User: The target is an EthD domain-containing protein from Mycosphaerellaceae.

Target sequence: MSDSRPNKPPQGLYKLTIHAYCRKDISEEQFHNHWTNSHAPKVSSFLRKYGIVGYTQYHTPSWIRKEMAEKLHTLGSFATDNVSDFDGYVELWMPDLRCYEEARKDPYYASVITPDEEEFFDFSRSKITVGWEEVYIDPRKDGEVDASVYGNGS

Starting minibinder: SSSSSSSSSSASRRRARAALEELAARAKNIFLKYYARSVANVLDEPDRESQLRKFLKTVDRFEEQFAANGPDGESSLRIIRRMREVIEEVLSS

Predicted complex (target, then binder):
Amino acid sequence: MSDSRPNKPPQGLYKLTIHAYCRKDISEEQFHNHWTNSHAPKVSSFLRKYGIVGYTQYHTPSWIRKEMAEKLHTLGSFATDNVSDFDGYVELWMPDLRCYEEARKDPYYASVITPDEEEFFDFSRSKITVGWEEVYIDPRKDGEVDASVYGNGS
Amino acid sequence: SSSSSSSSSSASRRRARAALEELAARAKNIFLKYYARSVANVLDEPDRESQLRKFLKTVDRFEEQFAANGPDGESSLRIIRRMREVIEEVLSS
């Protein structure tokens, strides 16, 4: 009998995502500006210290979501229910999920990062997912990524 | 006698650690779980008072956010409120 557990990441990297929602009492402009200009500098070098090898922010303001919903509706493929409502999400890459757990134990996280997060982030709505990323066309490089990079377990 | 006062403060911190670890185990929201652990981790640090006062501000924010979620936020609100009580007890000891 073959092992029914999920495949392991081909490069040994997990990707952890955190869905972000704008705090109810600030504007989307404040949310996105704070995230870029205040939060990113506070987190980037700190996370690298704990073996997190990738950190990106995905910004999905409502005007982009509205444009996508309108286009999809015109094509007849989707209703507005099919467009996600998060305001962005964080992507973190790490070789071991304990990297994130160890980062959370550092007093810097609770004393500096979390207070900055409360300036823009709605903790009550956020969700975390974990998986791995497979890249077949790399937007940061011109060219296709060969599927063999993820191993023969295809 | 006065010789037991320092052990009383240490006992308070031991009770707080146990309470926070129990809250972390119960929390369904992962940010609350991690936050309870963060609070527990500073209880024996020399600057714990300063850090715990910052944590109270964050606890206030959590309560505002989860209260806005209606009945779905109720179990999280109980965790948040208990966390505030634990922090305040340590700060008062």
């Amino acid at each position: 009998m073959s092992d029914s557990r999920p495949n392991k990441p081909p490069q040994g990297l997990y990707k952890l995502t955190i869905h972000a929602y704008c705090r109810k009492d600030i504007s989307e402009e404040q949310f996105h500006n704070h995230w870029t200009n205040s939060h990113a500098p506070k987190v980037s070098s700190f996370l690298r210290k704990y073996g997190i090898v990738g950190y990106t922010q995905y910004h999905t303001p409502s005007w982009i979501r509205k444009e996508m919903a309108e286009k999809l509706h015109t094509l007849g493929s989707f209703a507005t229910d099919n467009v996600s409502d998060f305001d962005g999400y964080v992507e973190l890459w790490m070789p071991d999920l304990r990297c994130y757990e160890e980062a959370r134990k550092d007093p810097y996280y609770a004393s500096v990062i979390t207070p900055d997060e409360e300036e823009f982030f709605d903790f009550s709505r956020s969700k975390i997912t974990v998986g791995w990323e497979e890249v077949y066309i790399d937007p940061r490089k011109d060219g296709e990524v060969d599927a063999s990079v993820y191993g023969n377990g295809s | 006698s006065s010789s037991s006062s320092s052990s009383s403060s240490s006992a308070s911190r031991r009770r707080a650690r146990a309470a926070l670890e129990e809250l972390a185990a119960r929390a369904k929201n992962i940010f609350l779980k991690y936050y309870a652990r963060s609070v527990a981790n500073v209880l024996d640090e020399p600057d714990r008072e300063s850090q715990l006062r910052k944590f109270l501000k964050t606890v206030d924010r959590f309560e505002e956010q989860f209260a806005a979620n209606g009945p779905d936020g109720e179990s999280s609100l109980r965790i948040i409120r208990r966390m505030r009580e634990v922090i305040e007890e340590v700060l008062s000891s």

Advisor: All structures and outcomes here are computational predictions, not laboratory measurements.

User: What does E49Q+F55I+T58I do to the starting binder?

Advisor: It is predicted to be deleterious. In helix 3, Phe55 originally rests against target Ala110, Thr58 hydrogen-bonds to target Glu118, and Glu49 has no lasting contact. Isoleucine cannot make that hydrogen bond, but the variant has no reliable placement, so the cause is uncertain.

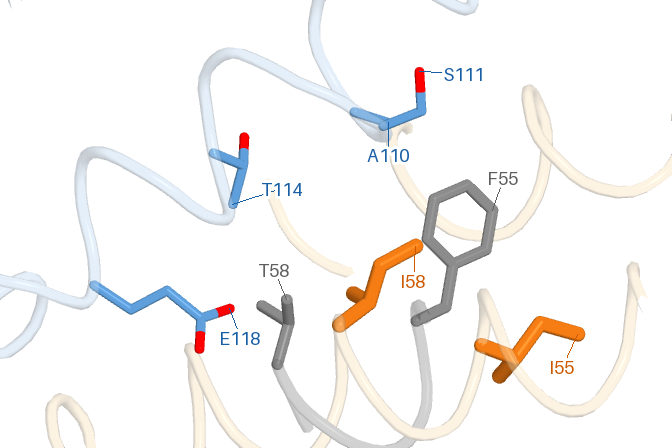
T58I and F55I overlaid on the earlier pose near Ala110, Thr114 and Glu118, with old side chains gray, new ones orange and target residues blue. Only one of the repeated predictions is pictured each time, with dashes for its possible hydrogen bonds; the text follows the consensus of the predictions, so the two can differ.

User: And Y34R+T58S+Q65H?

Advisor: The calculation disfavors it and finds no dependable binding mode. It replaces helix 2's Tyr34, which lies against target Tyr100, Glu101 and Arg104, and helix 3's Gln65, which hydrogen-bonds to the target backbone at Phe121 and Phe123. Either loss could matter, while Ser58 at least keeps a hydroxyl.

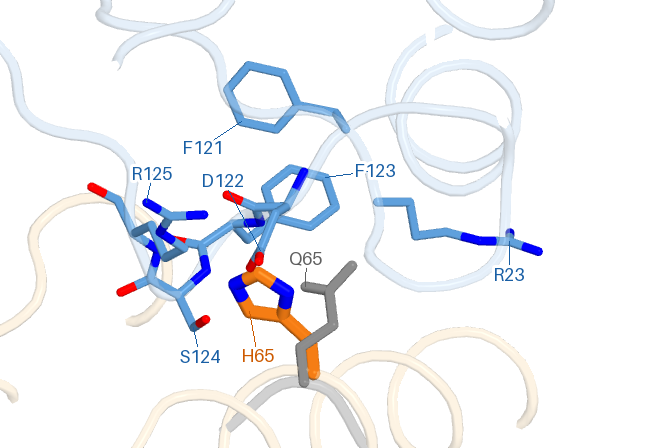
Q65H overlaid on the earlier pose near target Phe121, Asp122 and Phe123.

User: What about Y35F+N41R+K54N?

Advisor: This is predicted to be beneficial and becomes the reference. In helix 2, Asn41 only grazes target Lys105, whereas the longer Arg41 lies against it. Phe35 loses the tyrosine's contact with target Thr114, and Asn54 gives up a faint one with target Ser111. Arg41's reach may explain the gain, though it is not isolated.

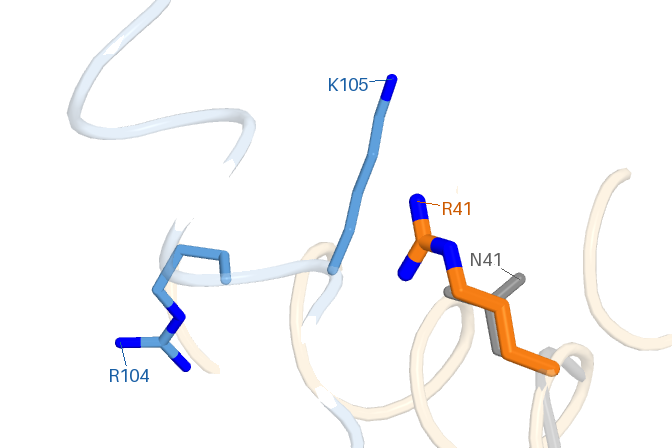
N41R beside target Arg104 and Lys105.

User: How does F31N+Y34F+T58I compare?

Advisor: It is expected to reduce affinity sharply, and its placement is uncertain. In the reference, helix 2's Phe31 sits among target Ile18, Phe121, Phe123, Ser126 and Ile128. The variant removes that ring, along with the hydroxyls through which Tyr34 and Thr58 can bond to target Glu101 and Glu118. Their separate effects are unknown.

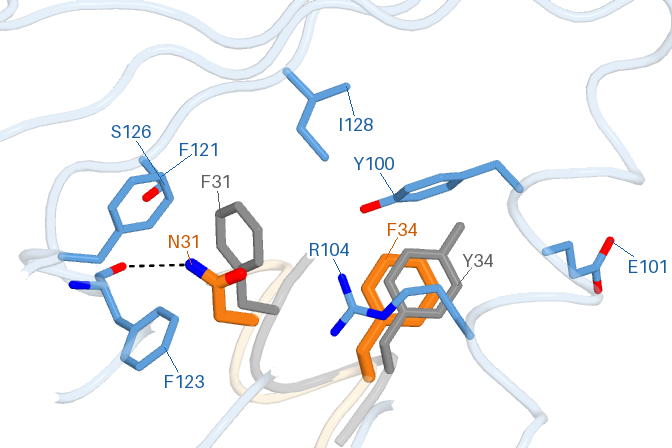
F31N and Y34F near target Glu101, Arg104, Phe123 and Ile128.

User: And F31V+R41E+N69T?

Advisor: The calculation strongly disfavors it, with no trustworthy pose. Valine offers less surface than Phe31, Glu41 reverses the charge beside target Lys105, and threonine may not reproduce the hydrogen bond from helix 3's Asn69 to target Ser124.

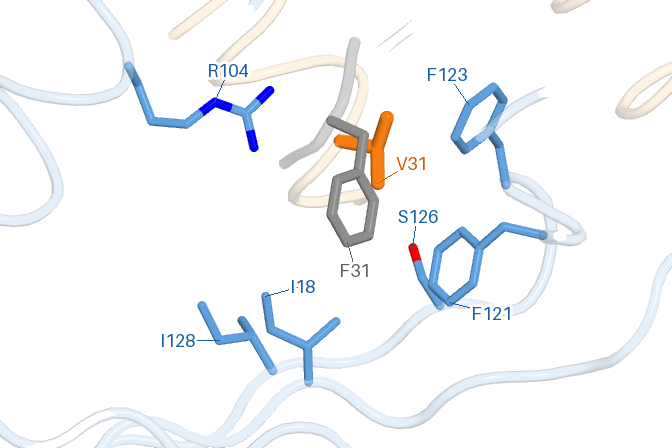
F31V among target Ile18, Phe121, Phe123 and Ile128.

User: What happens with F31N+Y34F+R37L?

Advisor: It is expected to enhance affinity greatly and becomes the reference. Asn31 trades the ring's broad contact for hydrogen bonds to target Arg104, Ser126 and the Phe123 backbone. Phe34 loses target Tyr100 and the hydrogen bond to Glu101 but reaches Lys105. Leu37 exchanges a salt bridge with target Glu101 for contact with Lys105, probably along its hydrocarbon stem. Binder Arg41 and Val42 also meet target Pro107, and Gln51 bonds to target Ser111.

The same F31N+Y34F pair fares badly with T58I, so its effect depends on its companions.

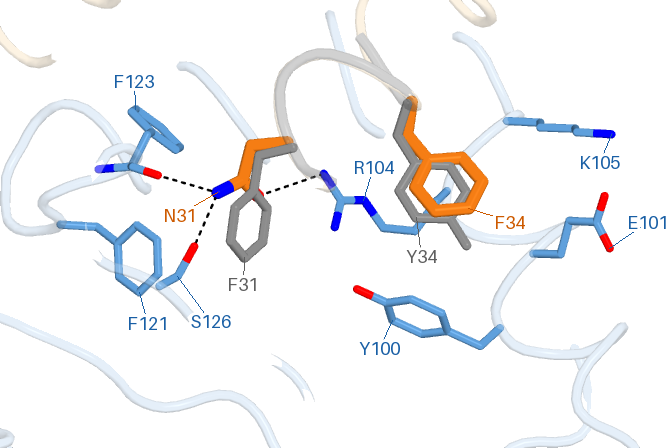
F31N and Y34F near target Arg104, Lys105, Phe123 and Ser126.

User: What about T58I+N69L+S92A?

Advisor: It is predicted to be strongly deleterious, leaving no convincing pose. Leucine cannot replace Asn69's hydrogen bonds to target Lys24 and Ser124, nor isoleucine Thr58's bond to target Glu118. Ser92, in helix 4, has no regular contact to lose.

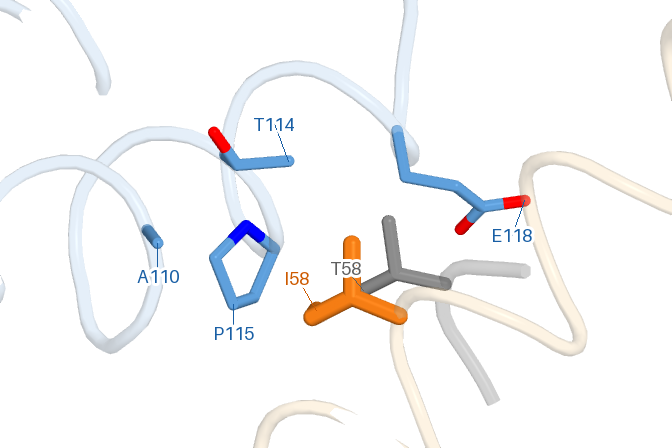
T58I near target Thr114, Pro115 and Glu118.

User: And R61H+F66M?

Advisor: A large drop in affinity is expected, and the binder cannot be placed with confidence. In helix 3, Arg61 lies against target Glu118, though near the like-charged Arg23, and Phe66 covers target Phe123 and Ser124. The shorter histidine and flexible methionine may fit these surfaces less well.

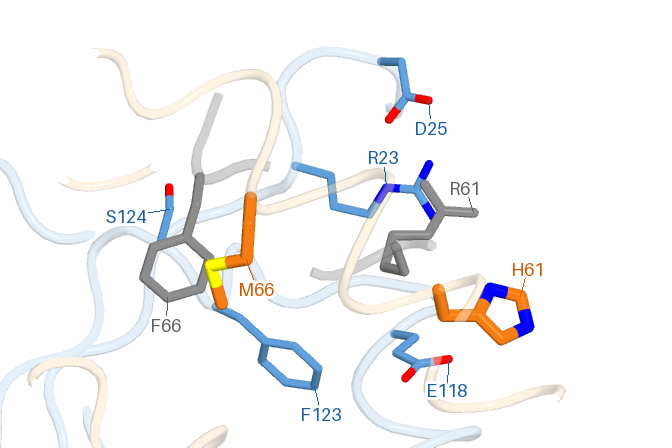
R61H and F66M near target Arg23, Glu118, Phe123 and Ser124.

User: How does F35L+L37N fare?

Advisor: It is disfavored by the calculation. Leu35 loses the phenylalanine's contact with target Ala110, and Asn37 loses the leucine's with target Lys105. Binder Phe34 gains target Ile128 but leaves Glu101 and Lys105, suggesting that helix 2 sits differently with less nonpolar bulk.

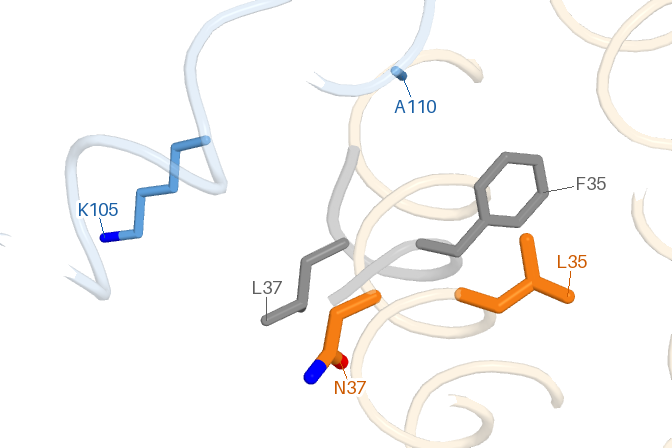
F35L and L37N near target Lys105 and Ala110.

User: What does F55I+T58I do?

Advisor: The pair is predicted to be beneficial and is carried into the reference. Ile55 keeps target Ala110 while releasing Ser111. Ile58 gives up the hydrogen bond to target Glu118 and settles against Pro115, a suitable nonpolar partner. Binder Phe35 gains target Thr114, and Arg61 is no longer close to target Arg23.

Thr58's hydrogen bond is therefore dispensable here. The pair's earlier setback may reflect E49Q or the different starting interface.

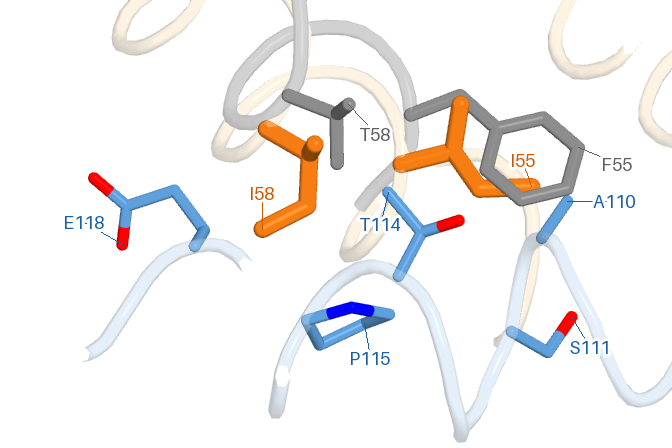
T58I and F55I near target Ala110, Pro115 and Glu118.

User: And R41I+E45L+Q51A?

Advisor: The calculation disfavors it heavily. Ile41 still touches target Lys105 and Pro107, but lacks the salt bridge that Arg41 now forms with target Glu102. Leu45, in the loop after helix 2, retains the glutamate's contact with Pro107. Ala51, in helix 3, loses the glutamine's bond to target Ser111. The missing polar links plausibly explain the drop.

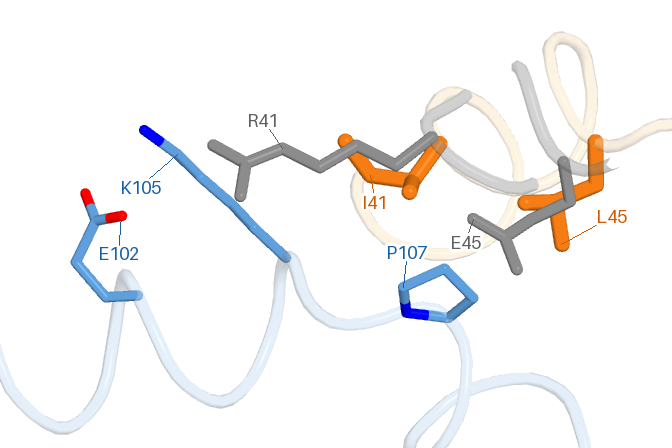
R41I and E45L near target Glu102, Lys105 and Pro107.

User: What about R41Q+V42Y+Q51S?

Advisor: It is expected to reduce affinity substantially. Neutral Gln41 keeps target Lys105 and Pro107 without the salt bridge, and the short Ser51 no longer holds target Ser111. Tyr42 adds Ser111 to the valine's Pro107 contact, apparently without compensating. The same two polar links are missing again.

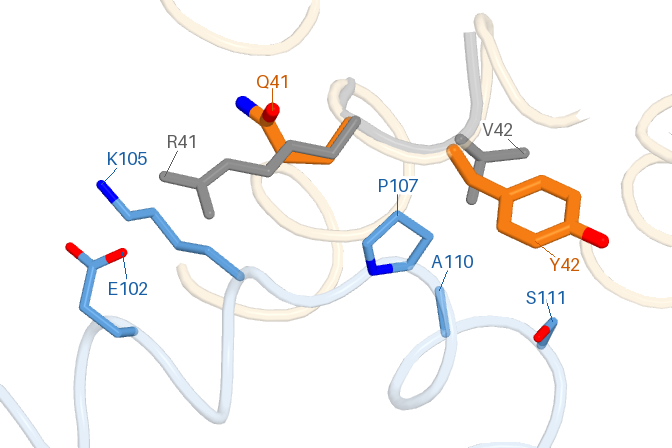
R41Q and V42Y near target Glu102, Pro107 and Ser111.

User: And F34H+F35Q+L37F?

Advisor: This is predicted to be highly deleterious, with no settled binding mode. Polar side chains replace Phe34, against target Tyr100, Glu101 and Arg104, and Phe35, against target Ala110 and Thr114. That may weaken helix 2's nonpolar face, while Phe37 could crowd target Lys105.

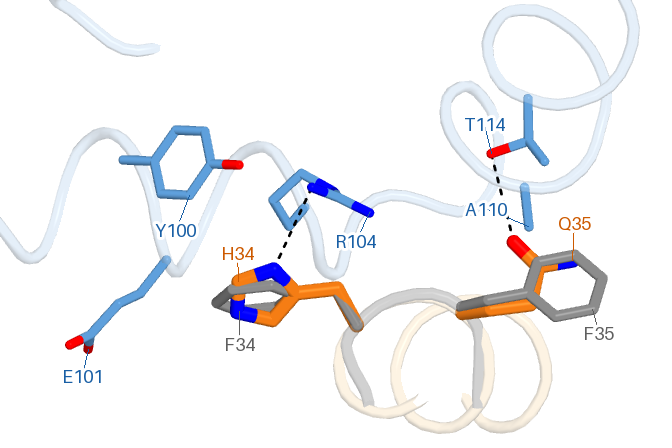
F34H and F35Q near target Tyr100, Arg104, Ala110 and Thr114.

User: How does F34Y+R41E+F62W compare?

Advisor: It is strongly disfavored by the calculation. Tyr34 shifts from target Tyr100 toward Lys105. Glu41 retains only target Pro107, and its charge is ill-suited to target Glu102. In helix 3, Trp62 keeps target Phe123 and bonds to Glu118 but loses Thr114, while binder Gln65 loses its bond to the target's Phe121 backbone. No single substitution can be blamed.

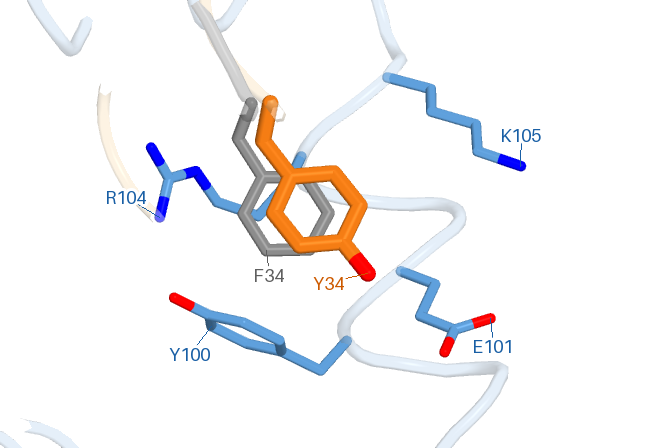
F34Y near target Tyr100, Glu101, Arg104 and Lys105.

User: And S10R+Q51T+E74A?

Advisor: It is predicted to be neutral, so the reference stays. Positions 10 and 74, in helices 1 and 4, make no lasting target contact before or after. Thr51 still touches target Ser111 without the glutamine's hydrogen bond, and binder Ser38 loses backbone bonds to target Asp106 and Ala110. Those bonds appear dispensable, so the earlier drops may owe more to losing Arg41 or losing Ser111 contact altogether.

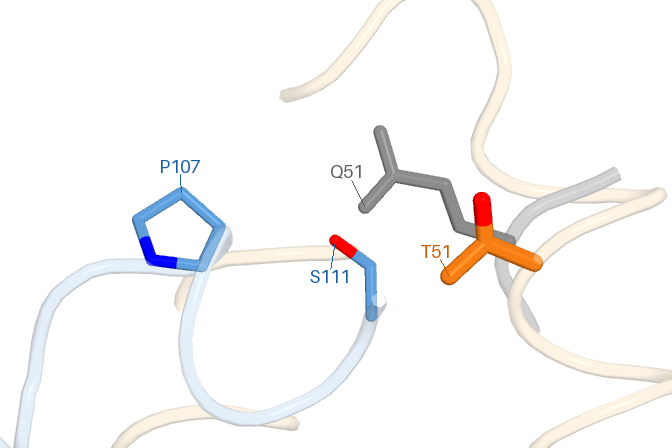
Q51T beside target Pro107 and Ser111.

User: Which design is best overall, and what does this target want?

Advisor: The best carries F31N+Y34F+Y35F+R37L+N41R+K54N+F55I+T58I. It is predicted to bind far better than the start, with a confidently modelled interface.

Final sequence: SSSSSSSSSSASRRRARAALEELAARAKNINLKFFALSVARVLDEPDRESQLRNILKIVDRFEEQFAANGPDGESSLRIIRRMREVIEEVLSS

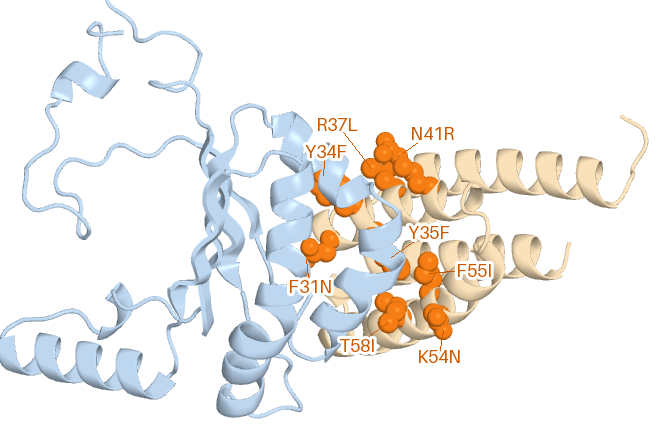
The whole final complex, with the target pale blue, the binder pale orange and side chains that differ from the start as orange spheres.

The predictions favor an interface carried by helices 2 and 3, although every substitution is judged in combination. On helix 2, they favor a small amide at 31 for target Ser126 and the Phe123 backbone, phenylalanines at 34 and 35, leucine at 37 against target Lys105, and arginine at 41 to reach target Glu102 and Pro107.

On helix 3, they favor glutamine or threonine at 51 against target Ser111, and isoleucines at 55 and 58 for target Ala110 and Pro115. The best design also keeps Arg61 paired with target Glu118, Phe62 and Phe66 against target Phe123, and the hydrogen-bonding amides Gln65 and Asn69.

The calculations disfavor combinations that replace Arg41, shrink position 51 to alanine or serine, put polar side chains at 34, 35 and 37 in place of the nonpolar ones, or disturb positions 61, 62, 65, 66 and 69.